# Nanobody mutants against a Clostridium DUF1292 domain-containing protein

Target, a DUF1292 domain-containing protein from Clostridium: MTVNSVMAFRDEQGNRIEYKILDEIIVNKTGYLIMSPVNNAEAYEFYKLKFDKHMDEELLSVDDNKEIEMVKNASHLKF

Starting nanobody, numbered sequentially rather than by an antibody scheme: QVQLQESGGGLVQPGGSLTLSCAASGYTSSIQQYGWFRQAPGKENEGVAAISGFAGITTYADSVKGRFTISRDNAKDTVYLRMNSLKPEDTAIYYCASRDTTLRGGRGYRYWGQGTQVTVSS

Here is the predicted structure of the unmutated complex.
Amino acid sequence: MTVNSVMAFRDEQGNRIEYKILDEIIVNKTGYLIMSPVNNAEAYEFYKLKFDKHMDEELLSVDDNKEIEMVKNASHLKF
Amino acid sequence: QVQLQESGGGLVQPGGSLTLSCAASGYTSSIQQYGWFRQAPGKENEGVAAISGFAGITTYADSVKGRFTISRDNAKDTVYLRMNSLKPEDTAIYYCASRDTTLRGGRGYRYWGQGTQVTVSS
Repeated sequence: MTVNSVMAFRDEQGNRIEYKILDEIIVNKTGYLIMSPVNNAEAYEFYKLKFDKHMDEELLSVDDNKEIEMVKNASHLKF
Repeated sequence: QVQLQESGGGLVQPGGSLTLSCAASGYTSSIQQYGWFRQAPGKENEGVAAISGFAGITTYADSVKGRFTISRDNAKDTVYLRMNSLKPEDTAIYYCASRDTTLRGGRGYRYWGQGTQVTVSS
């Protein structure tokens, strides 16, 4: 994945949503993305990759402050 | 649209090894995650292994962990499943599948191959 790329994702209804990938990080074997919606470049969101029991990969919002700080510390972005 | 073609199945003795390949073609410019699934006669389709479209992170079913390895070669648009220490219980049709990565919940795998038979028997 190339940082600064705009990537299209699909939500559970199949709607196309575009994000700019700001950083991609692996911490403790968990993958994380920091990205911003194309239509709101000042916002940034934290997502982690998770596989469910059916082998489906999802991007899940990271809302825990401790986990967010861990990702921020591993990122090359300045916060 | 993505087309998937498996190869590498066959008959093998218990304890043996096989490597399955899955060649992807068509419109593959989006981020794709890949999975291997299997279905034995009279059983539900079971997820075996998956590899992320991002950092290459992998997951495995408990029944195959330590014995099977999923990998991908992005230059060839090909995904592999290396199967070691095969058991009769691994006998099944193995399917390669793929999908675009989704935000928060999504439908399962959209694109599926035709399957390749793996038979583990003495």

All structures and binding outcomes here are predictions, untested by experiment.

## Mutant 1

p.Gln33His + p.Ser52Lys was computed to be unfavorable, leaving the starting design as the running best. CDR1 Gln33 had rested against target Glu57, while CDR2 Ser52 hydrogen-bonded to it beside target Phe51. The mutant could not be placed reliably, so contacts offered no explanation.

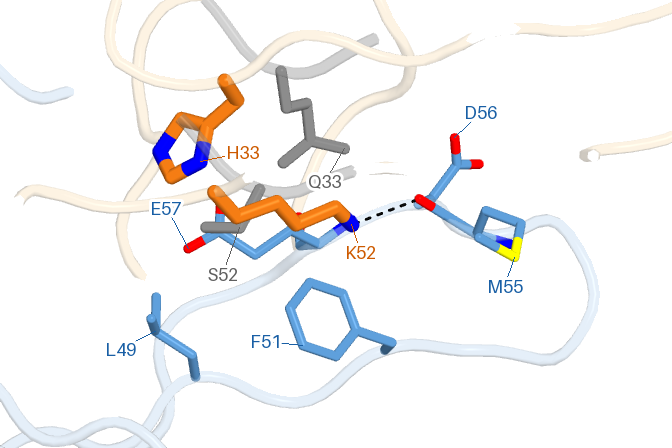
Binder p.Gln33His + p.Ser52Lys near target Phe51 and Glu57, with old side chains gray, new ones orange and target residues blue. Throughout, dashed lines are the polar contacts of just the one model drawn; only those that persist from model to model count as bonds in the text.

## Mutant 2

p.Ser52Gly + p.Thr58Ile was predicted to be harmless but no improvement, and was dropped. Glycine gave up the serine's hydrogen bond to target Glu57, but the neighboring Gly53 backbone supplied one, perhaps compensating. Either residue at CDR2 position 58 only grazed target Phe51.

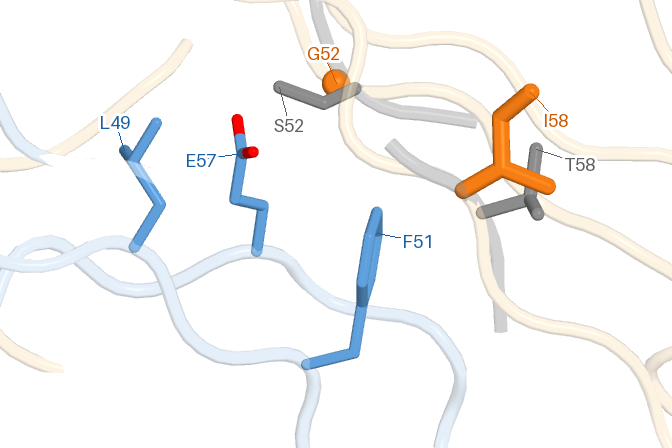
p.Ser52Gly + p.Thr58Ile near target Leu49, Phe51 and Glu57.

## Mutant 3

p.Phe54Tyr + p.Ala55Ser + p.Thr102Ser was expected to hurt and was discarded. CDR2 Phe54 had lain against target Met1, Phe9, Leu33 and Leu49, and Ala55 against target Ile26; CDR3 Thr102 had paired backbones with target Leu59. New hydroxyls may have suited the nonpolar patch poorly, but no dependable complex emerged to check this.

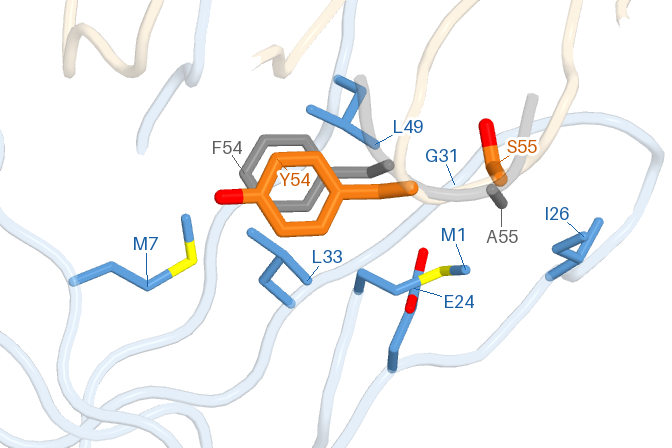
p.Phe54Tyr + p.Ala55Ser near target Ile26, Leu33 and Leu49.

## Mutant 4

p.Ile57Glu + p.Leu103Met + p.Arg107Gln left computed binding about level and was not kept. In CDR3, Met103 preserved leucine's contacts with target Phe9, Tyr19 and Tyr47, suggesting that another long hydrophobic side chain could serve. Binder Glu57 reached target Phe51 but approached the like-charged target Glu57. Position 107 stayed peripheral.

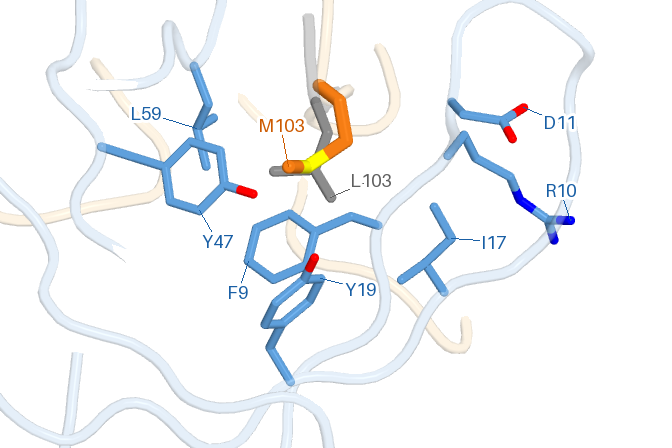
p.Leu103Met among target Phe9, Tyr19, Tyr47 and Leu59.

## Mutant 5

With p.Ile31Asn, computed binding went up, giving a new running best. CDR1 Asn31 retained isoleucine's contact with target Met7 but lost Met1, while binder Phe54 also reached Met7. That small rearrangement did not clearly explain the gain.

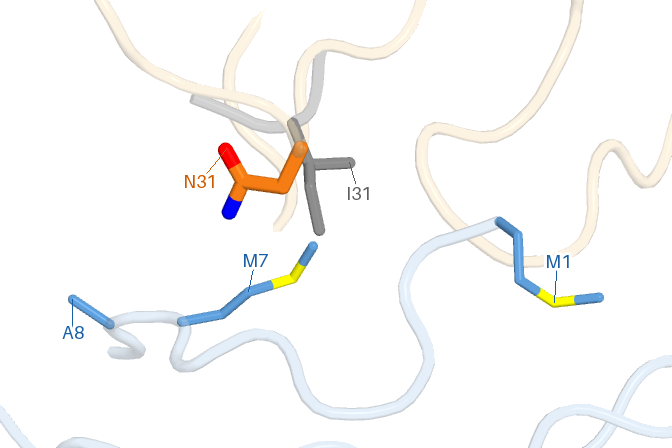
p.Ile31Asn near target Met1, Met7 and Ala8.

## Mutant 6

p.Ile57Val + p.Thr101Val + p.Gly108Ser was predicted to be harmful and was set aside. Binder Ile57 had contacted target Ile26 and Gly31, Thr101 had met target Leu59, and Gly108 had skimmed target Asp56. The mutant's placement was too uncertain to reveal a cause.

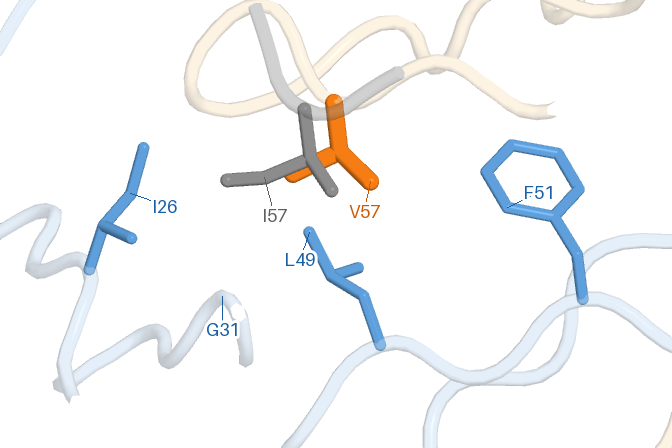
p.Ile57Val near target Ile26, Gly31 and Phe51.

## Mutant 7

p.Ala55Leu + p.Gly106Pro was computed to be favorable and became the running best. Leu55 lost alanine's backbone hydrogen bond to target Glu24 but spread across Glu24, Ile26 and Gly31. In CDR3, Pro106 reached target Gly14, where glycine had made no lasting contact. Broader nonpolar coverage, a stiffer loop or both may have contributed.

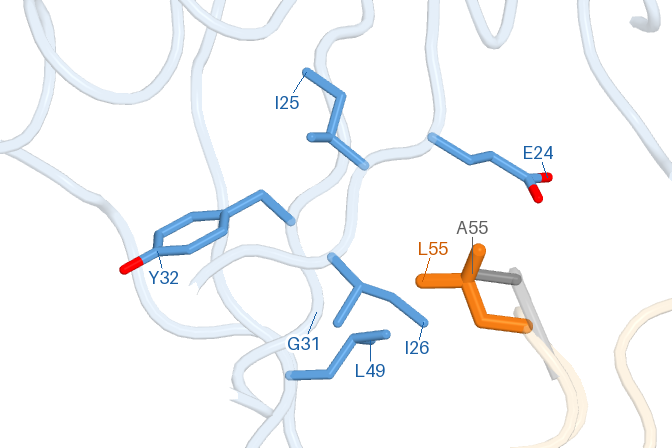
p.Ala55Leu beside target Glu24, Ile26 and Gly31.

## Mutant 8

Under p.Ala50Ser + p.Arg99Lys, computed binding went down, so the running best stood. CDR2 Ser50 stayed against target Phe51 and Met55, adding a hydrogen bond to the Met55 backbone. CDR3 Lys99 kept arginine's salt bridge to target Asp56 but lost its packing there and its bond to the target Glu57 backbone. Either mutation could have been responsible.

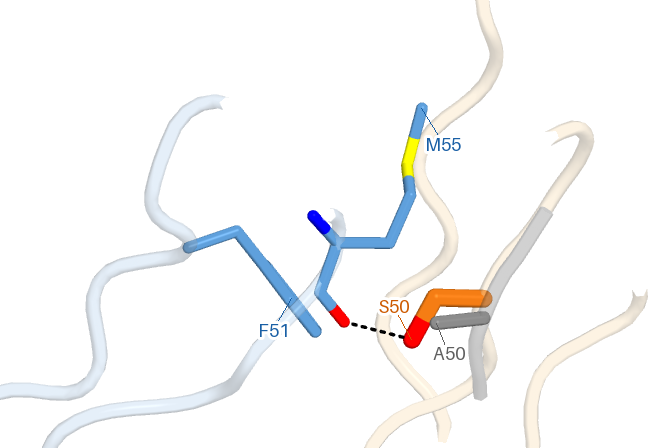
p.Ala50Ser beside target Phe51 and Met55.

## Mutant 9

p.Ser52Asn + p.Ile57Leu was expected to hurt and was not adopted. Asn52 still hydrogen-bonded to target Glu57 but left Phe51, while Leu57 settled against target Leu49, which isoleucine had only brushed. Since glycine had been tolerated at 52, the extra bulk may have fitted poorly.

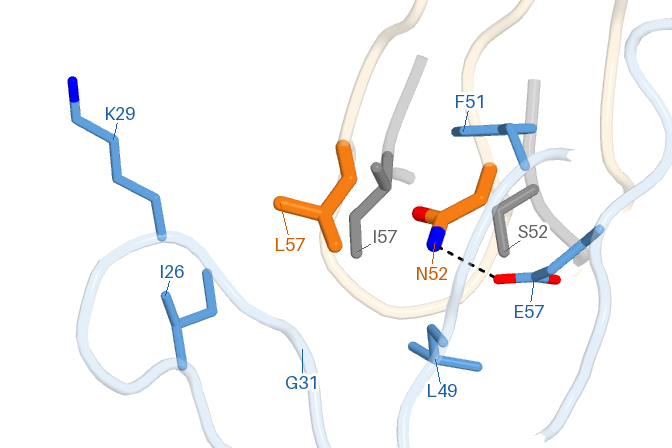
p.Ser52Asn + p.Ile57Leu near target Leu49, Phe51 and Glu57.

## Mutant 10

p.Leu55Arg + p.Leu103Val was computed to be unfavorable and was dropped. Arg55 formed a salt bridge with target Glu24 but abandoned Ile26 and Gly31. Val103 held no stable contact, whereas leucine had nestled among target Phe9, Ile17, Tyr19, Met35, Tyr47 and Leu59. The new charge pair apparently could not repay the lost hydrophobic packing.

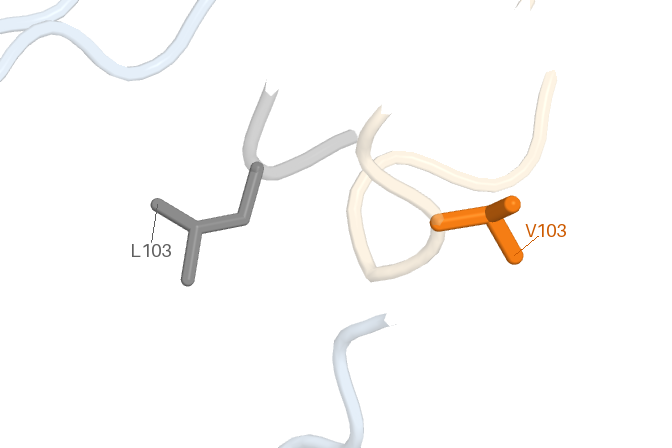
p.Leu103Val, with the old binder laid onto the new pose and no target residue close enough to draw.

## Mutant 11

p.Ser30Gly + p.Gly53Ala + p.Arg99Asp was predicted to be helpful, and all three mutations were carried forward. Reversing the charge at binder position 99 switched its salt bridge from target Asp56 to target Arg10, so this site could apparently use either partner. CDR1 position 30 and CDR2 position 53 had little direct contact before or after, although binder Phe54 newly reached target Ile21. No mutation's share was isolated.

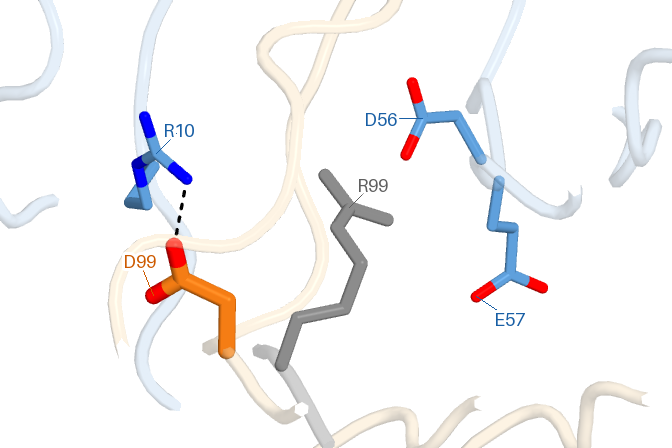
p.Arg99Asp near target Arg10, Asp56 and Glu57.

## Mutant 12

With p.Ala50Ser + p.Gly108Lys + p.Arg110Glu, computed binding went down sharply, and the running best remained. CDR3 Glu110 replaced a repulsion from target Arg10 with a salt bridge, but Lys108 lost glycine's backbone bond to that residue. Ser50 and framework Thr59 both left target Phe51, and framework Phe37 left target Met55. These losses plausibly outweighed the better charge match.

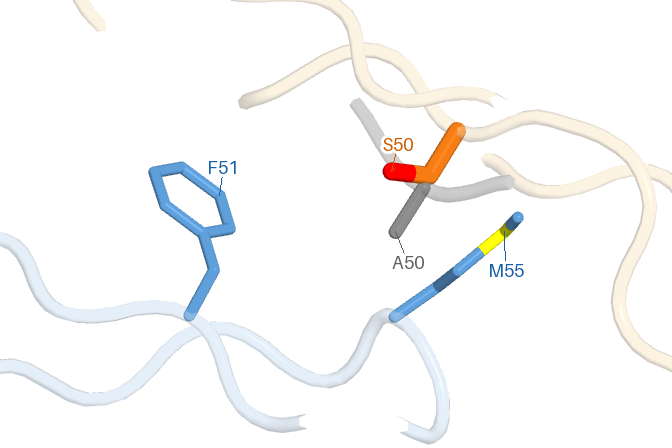
p.Ala50Ser near target Phe51 and Met55.

## Mutant 13

p.Arg107Gly was expected to help and entered the running best. The CDR3 arginine had lain along target Glu12, Gln13 and Gly14, but close to the positive target Arg10. Glycine shed those contacts and hydrogen-bonded to Arg10 through its backbone. Relief of repulsion was a plausible reason, though the earlier glutamine, tried with other mutations while this position was peripheral, had brought no gain.

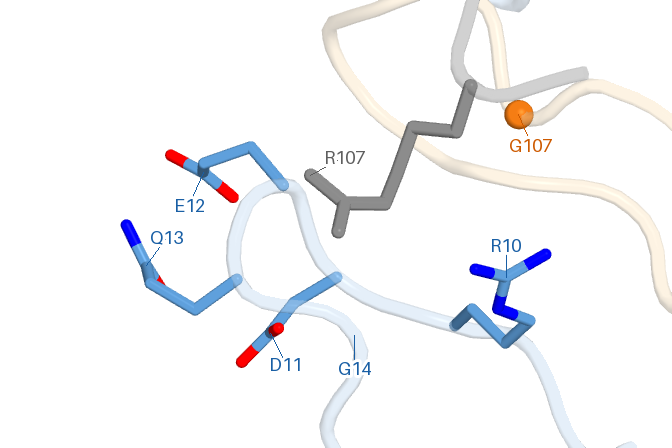
p.Arg107Gly near target Arg10, Glu12, Gln13 and Gly14.

## Mutant 14

p.Ala50Ser + p.Tyr109Phe was predicted to be harmful and was discarded. CDR3 Phe109 lay against target Met55 and Asp56 but lacked tyrosine's hydrogen bond to the Met55 backbone. Ser50 bonded to that backbone instead, while binder Ser52 lost target Phe51. Every mutant containing Ser50 had now lowered computed binding, making it a suspect, though it was never tested alone.

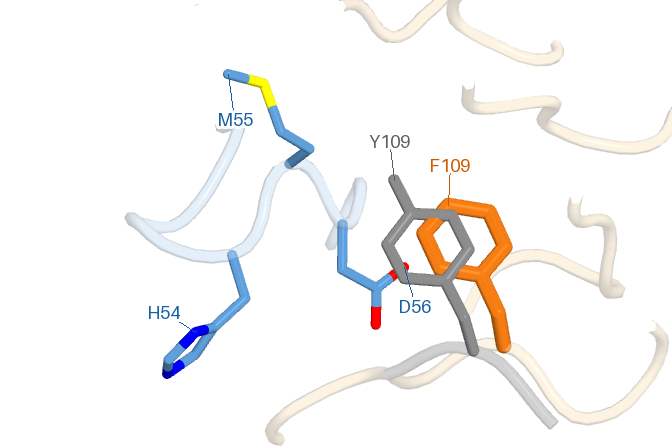
p.Tyr109Phe beside target His54, Met55 and Asp56.

## Mutant 15

p.Thr28Ile + p.Asp99Lys + p.Gly105Phe raised computed binding and became the running best. CDR3 Phe105 covered target Arg10, Asp11 and Glu12, which glycine had not reached, and its backbone bonded to target Glu58. Lys99 traded target Arg10 for a salt bridge with Asp56 and a bond to the Glu57 backbone, so lysine itself was evidently acceptable here. CDR1 Ile28 made no persistent contact. Both CDR3 mutations may have contributed.

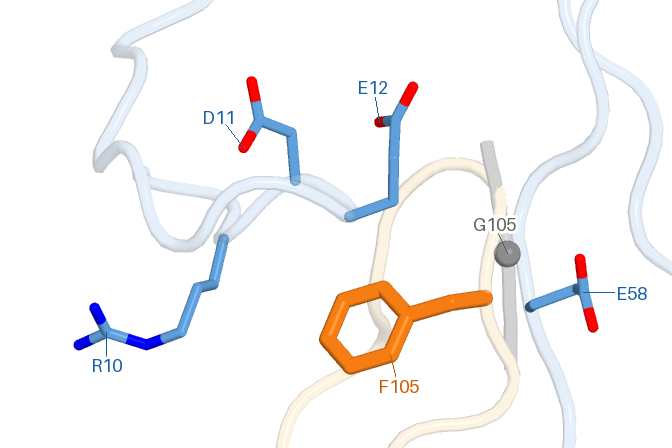
p.Gly105Phe beside target Arg10, Asp11, Glu12 and Glu58.

## Mutant 16

p.Tyr34Phe + p.Asp100Glu + p.Thr101Val was computed to be roughly neutral and was not retained. Binder positions 34, next to CDR1's Gln33, and 100, in CDR3, stayed off the target. Val101 extended threonine's contact with target Leu59 to Glu57 and Glu58, perhaps offset by binder Phe37 leaving target Met55.

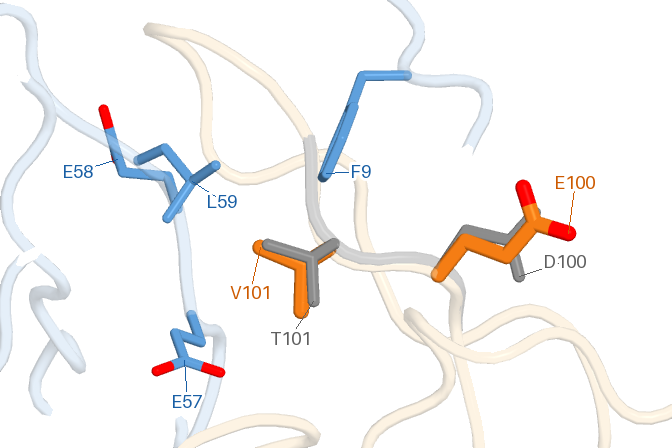
p.Thr101Val + p.Asp100Glu near target Glu57, Glu58 and Leu59.

## Mutant 17

p.Tyr34Phe + p.Thr101Val + p.Tyr109Phe made little difference to computed binding, so the running best stood. Phe34 again stayed clear, and Val101 again spanned target Glu57 to Leu59. Phe109 kept tyrosine's packing without its hydrogen bond to target Met55. The hydroxyl thus seemed dispensable here, adding to the suspicion of Ser50 in mutant 14.

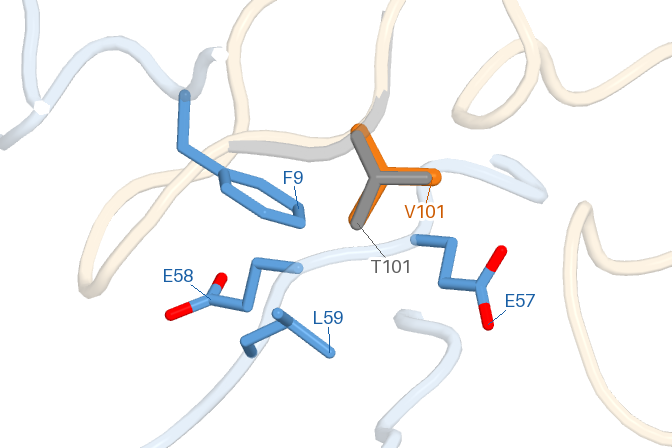
p.Thr101Val beside target Glu57, Glu58 and Leu59.

## Mutant 18

p.Leu103Gly was computed to be strongly unfavorable and was dropped. Leucine had sat among target Phe9, Tyr19, Tyr47 and Leu59, pairing its backbone with target Arg10 and Glu12. Glycine merely grazed target Glu57, and binder Lys99 lost contacts too. This single mutation suggested that the leucine side chain anchored CDR3.

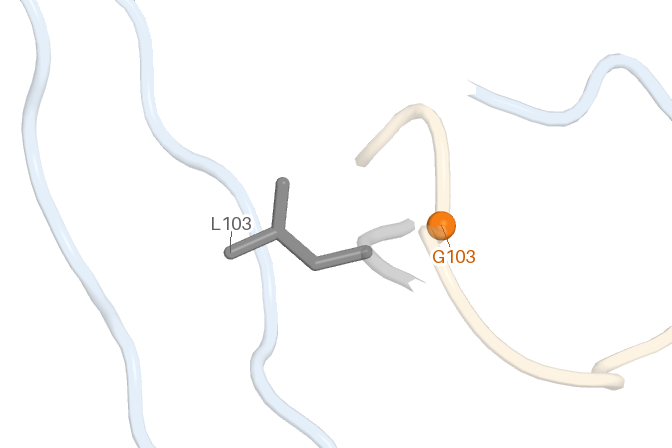
p.Leu103Gly, with the old binder laid onto the new pose and no target residue near enough to show.

## The final design and what the target wants

The overall best was mutant 15, with a confidently modelled interface and far better predicted binding than the start. Relative to the start, it carried p.Thr28Ile + p.Ser30Gly + p.Ile31Asn + p.Gly53Ala + p.Ala55Leu + p.Arg99Lys + p.Gly105Phe + p.Gly106Pro + p.Arg107Gly.

Final sequence: QVQLQESGGGLVQPGGSLTLSCAASGYISGNQQYGWFRQAPGKENEGVAAISAFLGITTYADSVKGRFTISRDNAKDTVYLRMNSLKPEDTAIYYCASKDTTLRFPGGYRYWGQGTQVTVSS

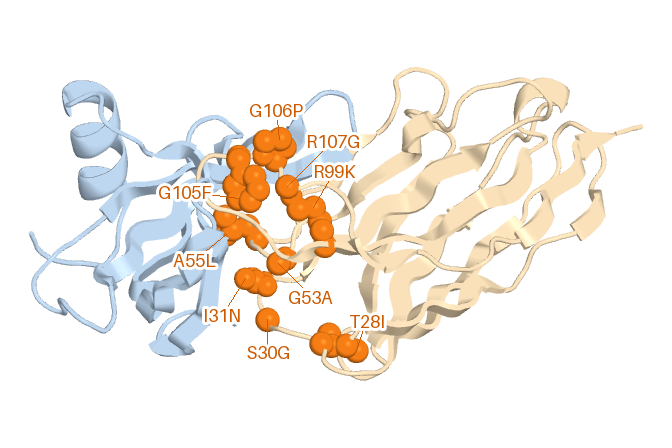
The final complex, with the target pale blue, the binder pale orange and side chains differing from the start as orange spheres.

Most clearly, the predictions favored a long hydrophobic side chain at binder position 103, leucine or possibly methionine, among target Phe9, Tyr19, Tyr47 and Leu59. In CDR2, they favored Phe54 against target Phe9, Leu33 and Leu49, Leu55 over target Ile26, and small residues at 50 and 52 beside target Phe51. Binder Phe37 and an aromatic ring at 109 covered target Met55.

Around that core, the favored design paired binder Lys99 with target Asp56, binder Arg104 with target Asp11 and Glu12, and the backbone of binder Thr102 with target Leu59. Asn31 and Gly107 each improved computed binding alone, whereas Leu55, Phe105 and Pro106 did so only in combinations.

The predictions argued against shortening binder position 103 or keeping arginine at 107 near target Arg10. More tentatively, they disfavored serine at 50, larger residues at 52, and salt bridges gained at the expense of hydrophobic packing.